# Nanobody variants against an archaeal protein kinase

A site that mixes small hydrophobic patches with charged side chains and exposed loop backbone poses a chemical problem: a binder must cover the nonpolar surface without stranding polar groups. The site considered here spans helices and loops of a serine/threonine protein kinase from a Thermoprotei archaeon. All structures and binding outcomes below are computed, not measured.

Target sequence: MKINVAKWAKALCYPRCSEEELKARLRELEKLGVEELLEEGRSSIDGLKVLGKGCVGVVVVAVARGAKLALKARRTDADRESLLREAEMLKVANSLGIGPRLIGATRNFLATELIEGEVIEEWFQCNPDASELIRVMRELLWQCFKLDQAGLDHGELSRAGRHILVSKSGAPVIVDFESASLHRKPRNVTSLCQYFLIRGRAAERVVEALGLSDEDKRRVLRLLRDYKRGASEASLKALLRGLKLT

Starting nanobody: EVQLLESGGGEVQPGGSLRLSCAASGFTISRYNMSWYRQAPGKQREWVSVIVRNGVSVYAESVKGRFTISRDNAKNTLYLQMSSLRAEDTAVYYCAKIRFGPGSDSGDDPDYWGQGTLVTVKP

Computed backbone of the complex, before any changes:
Amino acid sequence: MKINVAKWAKALCYPRCSEEELKARLRELEKLGVEELLEEGRSSIDGLKVLGKGCVGVVVVAVARGAKLALKARRTDADRESLLREAEMLKVANSLGIGPRLIGATRNFLATELIEGEVIEEWFQCNPDASELIRVMRELLWQCFKLDQAGLDHGELSRAGRHILVSKSGAPVIVDFESASLHRKPRNVTSLCQYFLIRGRAAERVVEALGLSDEDKRRVLRLLRDYKRGASEASLKALLRGLKLT
Amino acid sequence: EVQLLESGGGEVQPGGSLRLSCAASGFTISRYNMSWYRQAPGKQREWVSVIVRNGVSVYAESVKGRFTISRDNAKNTLYLQMSSLRAEDTAVYYCAKIRFGPGSDSGDDPDYWGQGTLVTVKP
């Protein structure tokens, strides 16, 4: 394991920890087969480039077994003591073909497939053409339907802007299962529709690109009520037609 | 009427094994997420394991690697195979139907519970 500890400790143990905790975390990285950490990403911690920083963790690019991966390090001030539950939720999503592939997890680290792309809120700012937008939205709604049918609620998709990546190939990937639950009513389709249709840059682009009138929006709201009562494939298909995604 | 009947509990020595069964009637278990919970004396009920409708199993960290949830759809029965039992596994174990299947209502708690079956691991 070739990690510059003096350089990387501020990311691996953010915002700070004891030397004993840092040593324990380094042992967890050895168990995961992590060989090195790379300075890649649009966020920073005191000049150190990282993929992202949130309330629960810091995400960096790592190398294990000669391949790049995304490594989430649990923050020492996070509201949870472990990333293992998030890993179990991601396993459920992966069984449906959803989310980045889980590579490994420990108490303090979650290693997943590295998705090269951009967060969907940035993707919308690039004004994708109508055909690209339709393809991405349709795929996302089918993914959310699969999550709903499996009883897995993501929990953050009404504010999906940083919880969905659009890969270089144009494929959308739902990420960040830290709030996910099998014990909450799944609201993935309805939450994502809220993100697509409620005030904001995504909603403005969606309405413009798809030509959605106020009447269309009212019809979609009725179709969402129907979906909430009976989340069937038929009700999803009706919703897709109402959104002009067919 | 939905009914869940647990069985297979009993006394066991540390390191021992038991298989719990939950016979379900009034619904088809393969259409729902099915779960095991447990409640030790003087403690809150805690989640143990769930089998998702598509057959994927998820476990609480305290039992992972020692317990296996499964179901027999033809018998409409849920199972919990427990091994390497410890004193802290002593509890009443409950089978539960998770509410979020086809036609489910709002709510975050499991909809239906069995009567429970007592597992005692001797100190």

Numbering runs sequentially along each chain rather than by an antibody scheme. Each variant is made from, and compared with, the best design so far, called the template.

## 1. R53M+D105W

In the binder, CDR2 Arg53 hydrogen-bonds to the side chain and backbone of target Gln149, while CDR3 Asp105 grazes target Lys185. The predicted affinity conferred by R53M+D105W trails that of the template. No reliable pose emerges. Methionine cannot reproduce arginine's hydrogen bonds, but the bulky tryptophan could also be responsible.

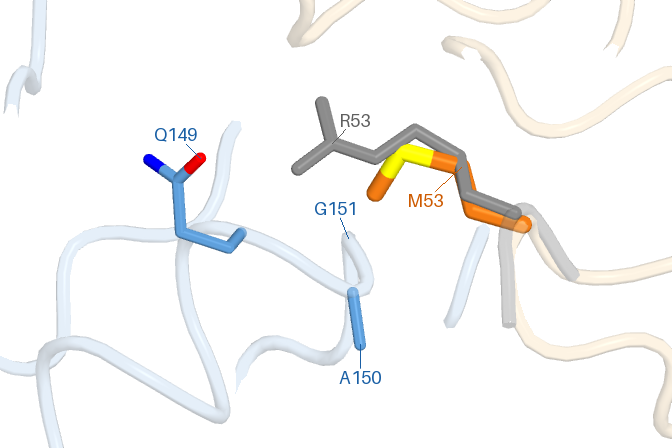
R53M beside target Gln149 and Ala150, with the old side chain gray, the new one orange and target residues blue. The close-ups each come from a single predicted structure, whose polar contacts are dashed; the text counts only contacts that most of the models share.

## 2. F100W

CDR3 Phe100 lies against the target loop from His183 to Pro186. F100W is expected to improve binding, and the variant becomes the template. Trp100 meets the same residues, so its larger ring probably covers the loop more fully.

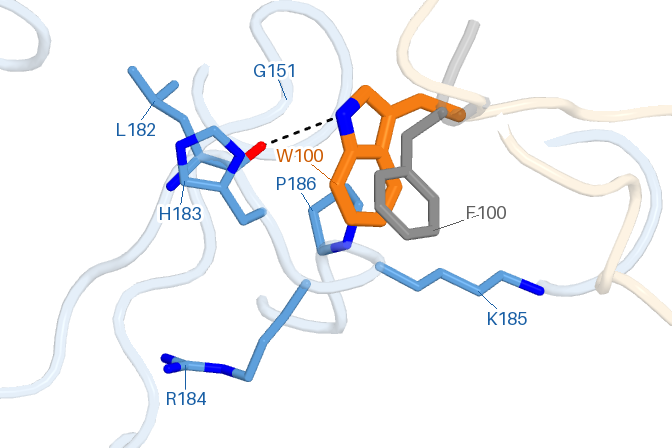
F100W against the target loop from Leu182 to Pro186.

## 3. W100S

This edit puts serine in place of binder Trp100, which rests on target His183 through Pro186. Relative to the template, predicted affinity following W100S decreases sharply. The binder cannot be placed with confidence, plausibly because serine is too small to replace the ring's contact surface.

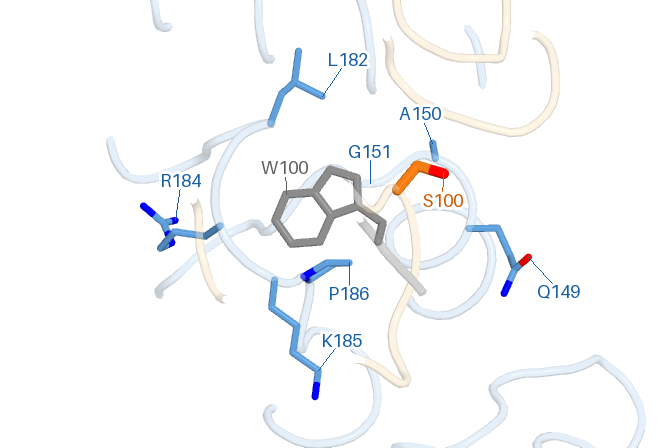
W100S near target Gly151, Arg184, Lys185 and Pro186.

## 4. R53P+W100Y

Binder Arg53 hydrogen-bonds to target Gln149, and binder Trp100 covers the target's His183 loop. The modelled grip of the R53P+W100Y variant loosens greatly, leaving no dependable pose. Proline may distort CDR2, and tyrosine may fit the loop less well than tryptophan, but their effects cannot be separated.

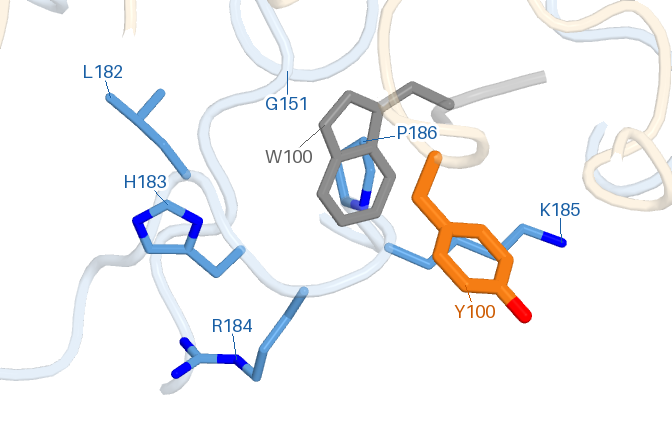
W100Y beside target His183, Arg184, Lys185 and Pro186.

## 5. G107Y

CDR3 Gly107 makes only glancing contact with target Lys185. Bearing G107Y, the binder is predicted to bind much less strongly. Its position on the target is uncertain, though a large ring here might crowd the interface or reshape CDR3.

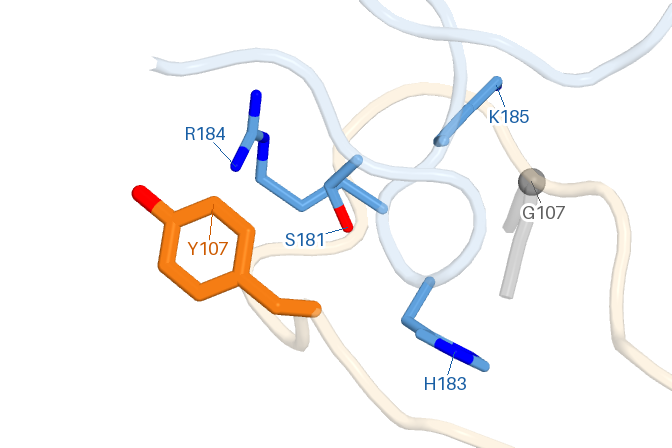
G107Y laid onto the earlier design's pose, near target His183, Arg184 and Lys185.

## 6. R53I+V56A

Within CDR2, Arg53 hydrogen-bonds to target Gln149 and Val56 sits against target Val92. The computed affinity conferred by R53I+V56A falls far below the template's. No trustworthy complex results. Isoleucine lacks a polar group and alanine offers less hydrophobic surface, so either edit could contribute.

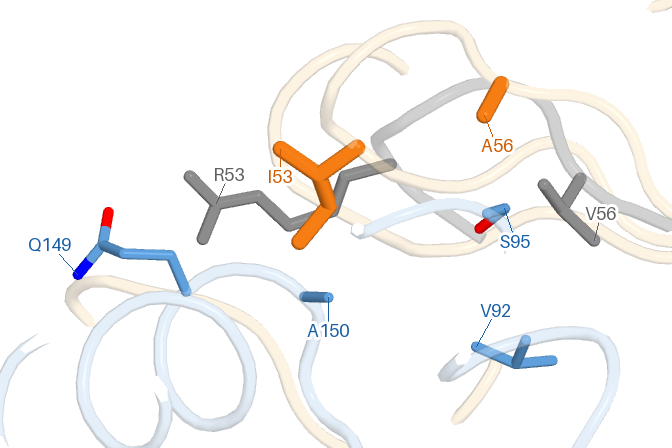
R53I+V56A with target Val92, Ser95, Gln149 and Ala150.

## 7. G107A

Alanine adds a methyl group at binder Gly107, on the edge of target Lys185. G107A is expected to leave binding about as it is, and the template keeps glycine. Ala107 only brushes target Lys185, Lys228 and Arg229. Together with G107Y, this suggests room for a small side chain but not an aromatic ring.

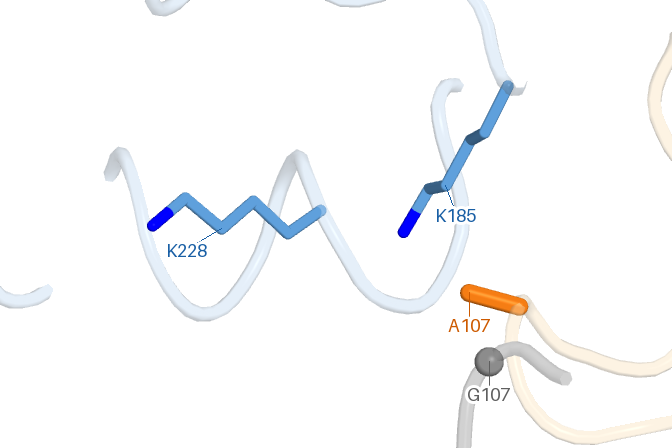
G107A near target Lys185 and Lys228.

## 8. V56I+G101K

Binder Val56 contacts target Val92, whereas CDR3 Gly101 has no consistent partner. Following V56I+G101K, predicted affinity decreases greatly from that of the template. The pose is unresolved. Isoleucine may overfill the space beside the target helix, or lysine may disturb a CDR3 turn that relies on glycine's flexibility.

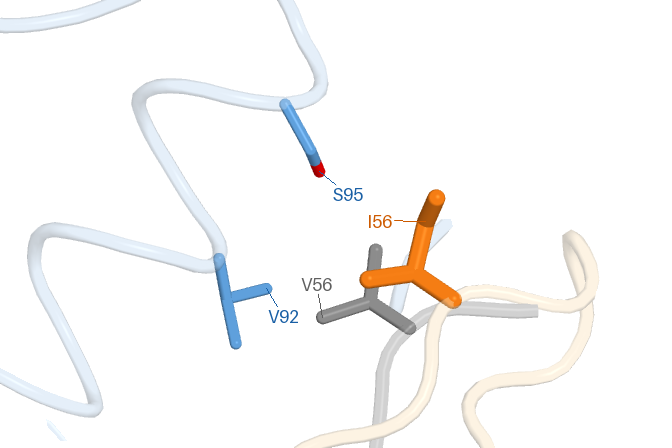
V56I beside target Val92 and Ser95.

## 9. S106D+D108Q

Neither Ser106 nor Asp108 in CDR3 touches the target steadily. The modelled grip of the S106D+D108Q variant tightens, and both edits enter the template. Binder Asp106 now lies against target Lys185 and forms a salt bridge with it, while Gln108 remains without a steady partner. Charge pairing is the likely explanation, although neither edit is tested alone.

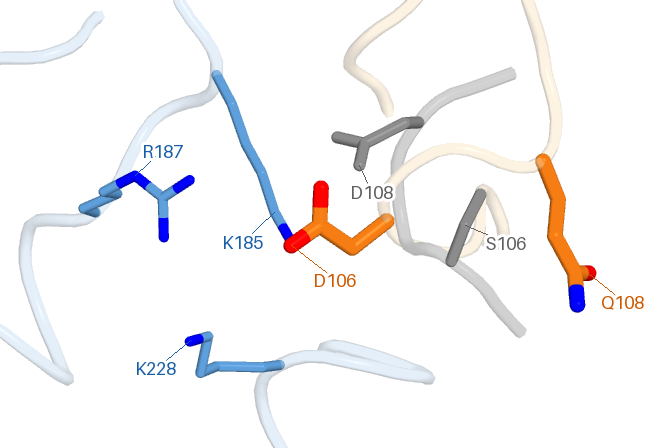
S106D+D108Q near target Lys185, Arg187 and Lys228, with the old binder laid onto the new pose.

## 10. W100Q

In this template, binder Trp100 rests on target Arg184, Lys185 and Pro186. Bearing W100Q, the binder is predicted to bind less strongly.

The pose shifts. Binder Gln100 and Gln108 hydrogen-bond to the backbone of target Gln149 and Gly151, respectively, and binder Asp105 replaces Asp106 as the partner of target Lys185. Binder Val52 also loses contact with target Val92. The new polar contacts apparently do not repay the lost packing.

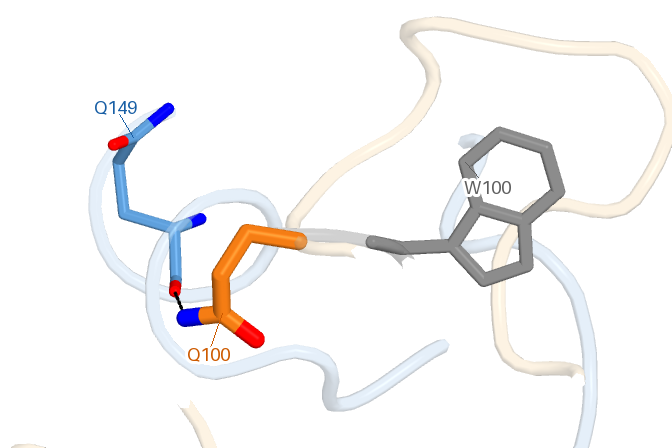
W100Q beside target Gln149, with the old binder laid onto the new pose.

## 11. V58L+D106N

CDR2 Val58 leans on target Glu88, and binder Asp106 pairs with target Lys185. The predicted affinity conferred by V58L+D106N trails the template's by a wide margin. No reliable pose is found. Neutral asparagine cannot keep the salt bridge, and leucine may be too long for its site; either could matter.

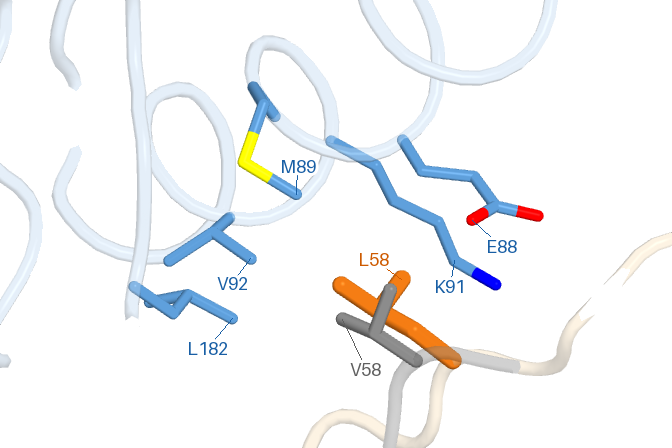
V58L among target Glu88, Lys91, Val92 and Leu182.

## 12. V50Q+I98S

CDR2 Val50 lightly touches target Leu182, and CDR3 Ile98 skims target Leu182 and His183. V50Q+I98S is expected to improve binding greatly, and both edits are carried forward.

Gln50 now presses against Leu182, while Ser98 only grazes it. Elsewhere, binder Val56 settles against target Lys91, Val92 and Ser95, and binder Asp106 loses its packing with target Lys185 but keeps the salt bridge. Glutamine's longer reach and serine's smaller size may together let the binder seat better, though their separate contributions are unknown.

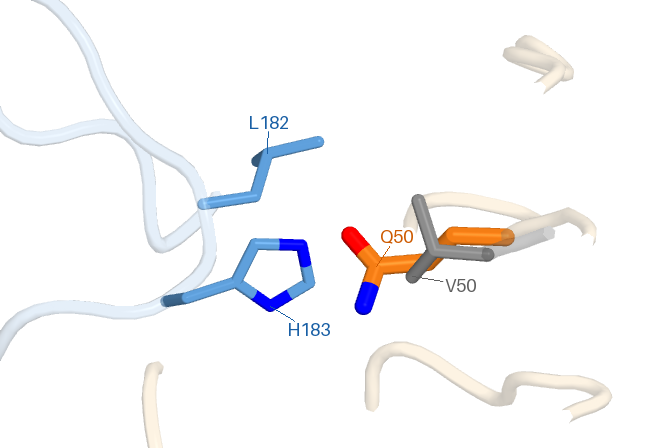
V50Q beside target Leu182 and His183.

## 13. G101Q+S104D

In CDR3, Gly101 now brushes target Asp148, Gln149 and Gly151, and Ser104 skims target Lys185, Lys228 and Arg229. With the template as reference, computed affinity following G101Q+S104D decreases sharply.

Gln101 finds no lasting contact, and Asp104 only just reaches Lys185. Binder Trp100 trades target His183 for Gln149 and Gly151, and binder Trp47 also loses His183. Binder Asp105 gains a salt bridge to Lys185, but the losses at His183 probably outweigh it.

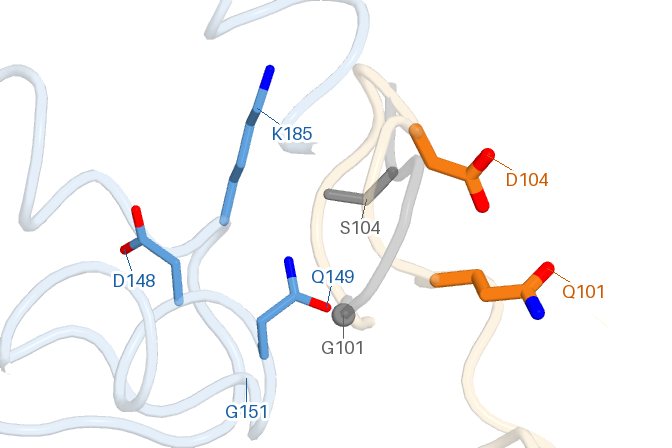
G101Q+S104D with target Asp148, Gln149, Gly151 and Lys185.

## 14. V58N+G103Q

Binder Val58 sits against target Glu88, and CDR3 Gly103 lightly contacts target Arg229 and Ala231. The predicted grip of the V58N+G103Q variant loosens greatly. Without a dependable pose, contacts cannot explain the result. Lost nonpolar packing and a crowded CDR3 are both plausible.

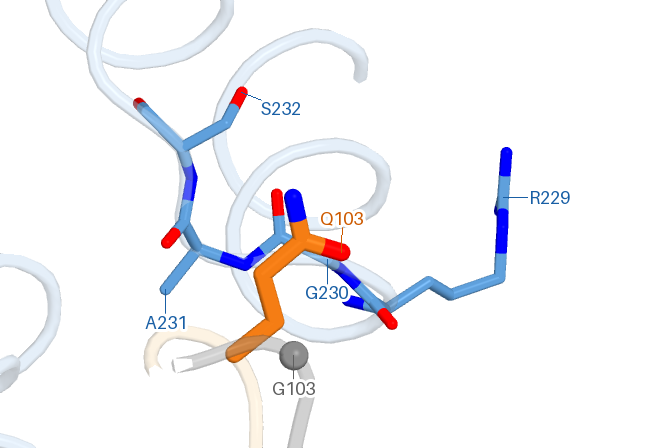
G103Q laid onto the earlier design's pose, near target Arg229 through Ser232.

## The best design

Variant 12 is the best overall, carrying V50Q+I98S+F100W+S106D+D108Q. It is predicted to bind far better than the start, and its interface is modelled with confidence.

Final sequence: EVQLLESGGGEVQPGGSLRLSCAASGFTISRYNMSWYRQAPGKQREWVSQIVRNGVSVYAESVKGRFTISRDNAKNTLYLQMSSLRAEDTAVYYCAKSRWGPGSDDGQDPDYWGQGTLVTVKP

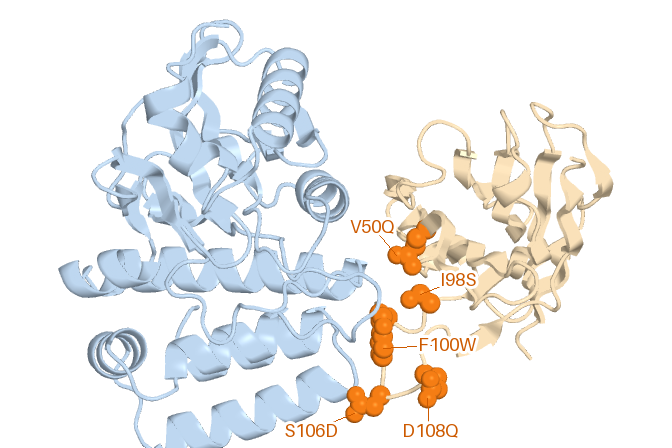
The final complex, with the target pale blue, the binder pale orange and side chains that differ from the start as orange spheres.

## What this target wants from a binder

The predictions favor a large aromatic side chain at binder position 100. Tryptophan covers target His183 through Pro186, hydrogen-bonds to the backbone of His183 and Arg184, and outperforms phenylalanine, glutamine and serine in single edits. Around it, the favored binder sets Trp47 against target His183, Gln50 against target Leu182, and acidic Asp106 opposite target Lys185 and Arg187. Gln50 is supported only in combination with Ser98, and Asp106 with Gln108.

Along the target helix from Glu88 to Ser95, the favored binder uses compact nonpolar side chains at Val52, Val56 and Val58. Polar contacts border them: binder Asn54 hydrogen-bonds to target Ser95, binder Lys64 pairs with target Glu88, and binder Asn33 hydrogen-bonds to the backbone of target Ala150.

The predictions disfavor serine or glutamine at binder position 100 and a bulky ring at 107. Variants that replace binder Arg53, Val56 or Val58, neutralize Asp106, or enlarge Gly101 or Gly103 also fare worse. Those edits all come in pairs, so they argue for caution at these positions without assigning individual blame.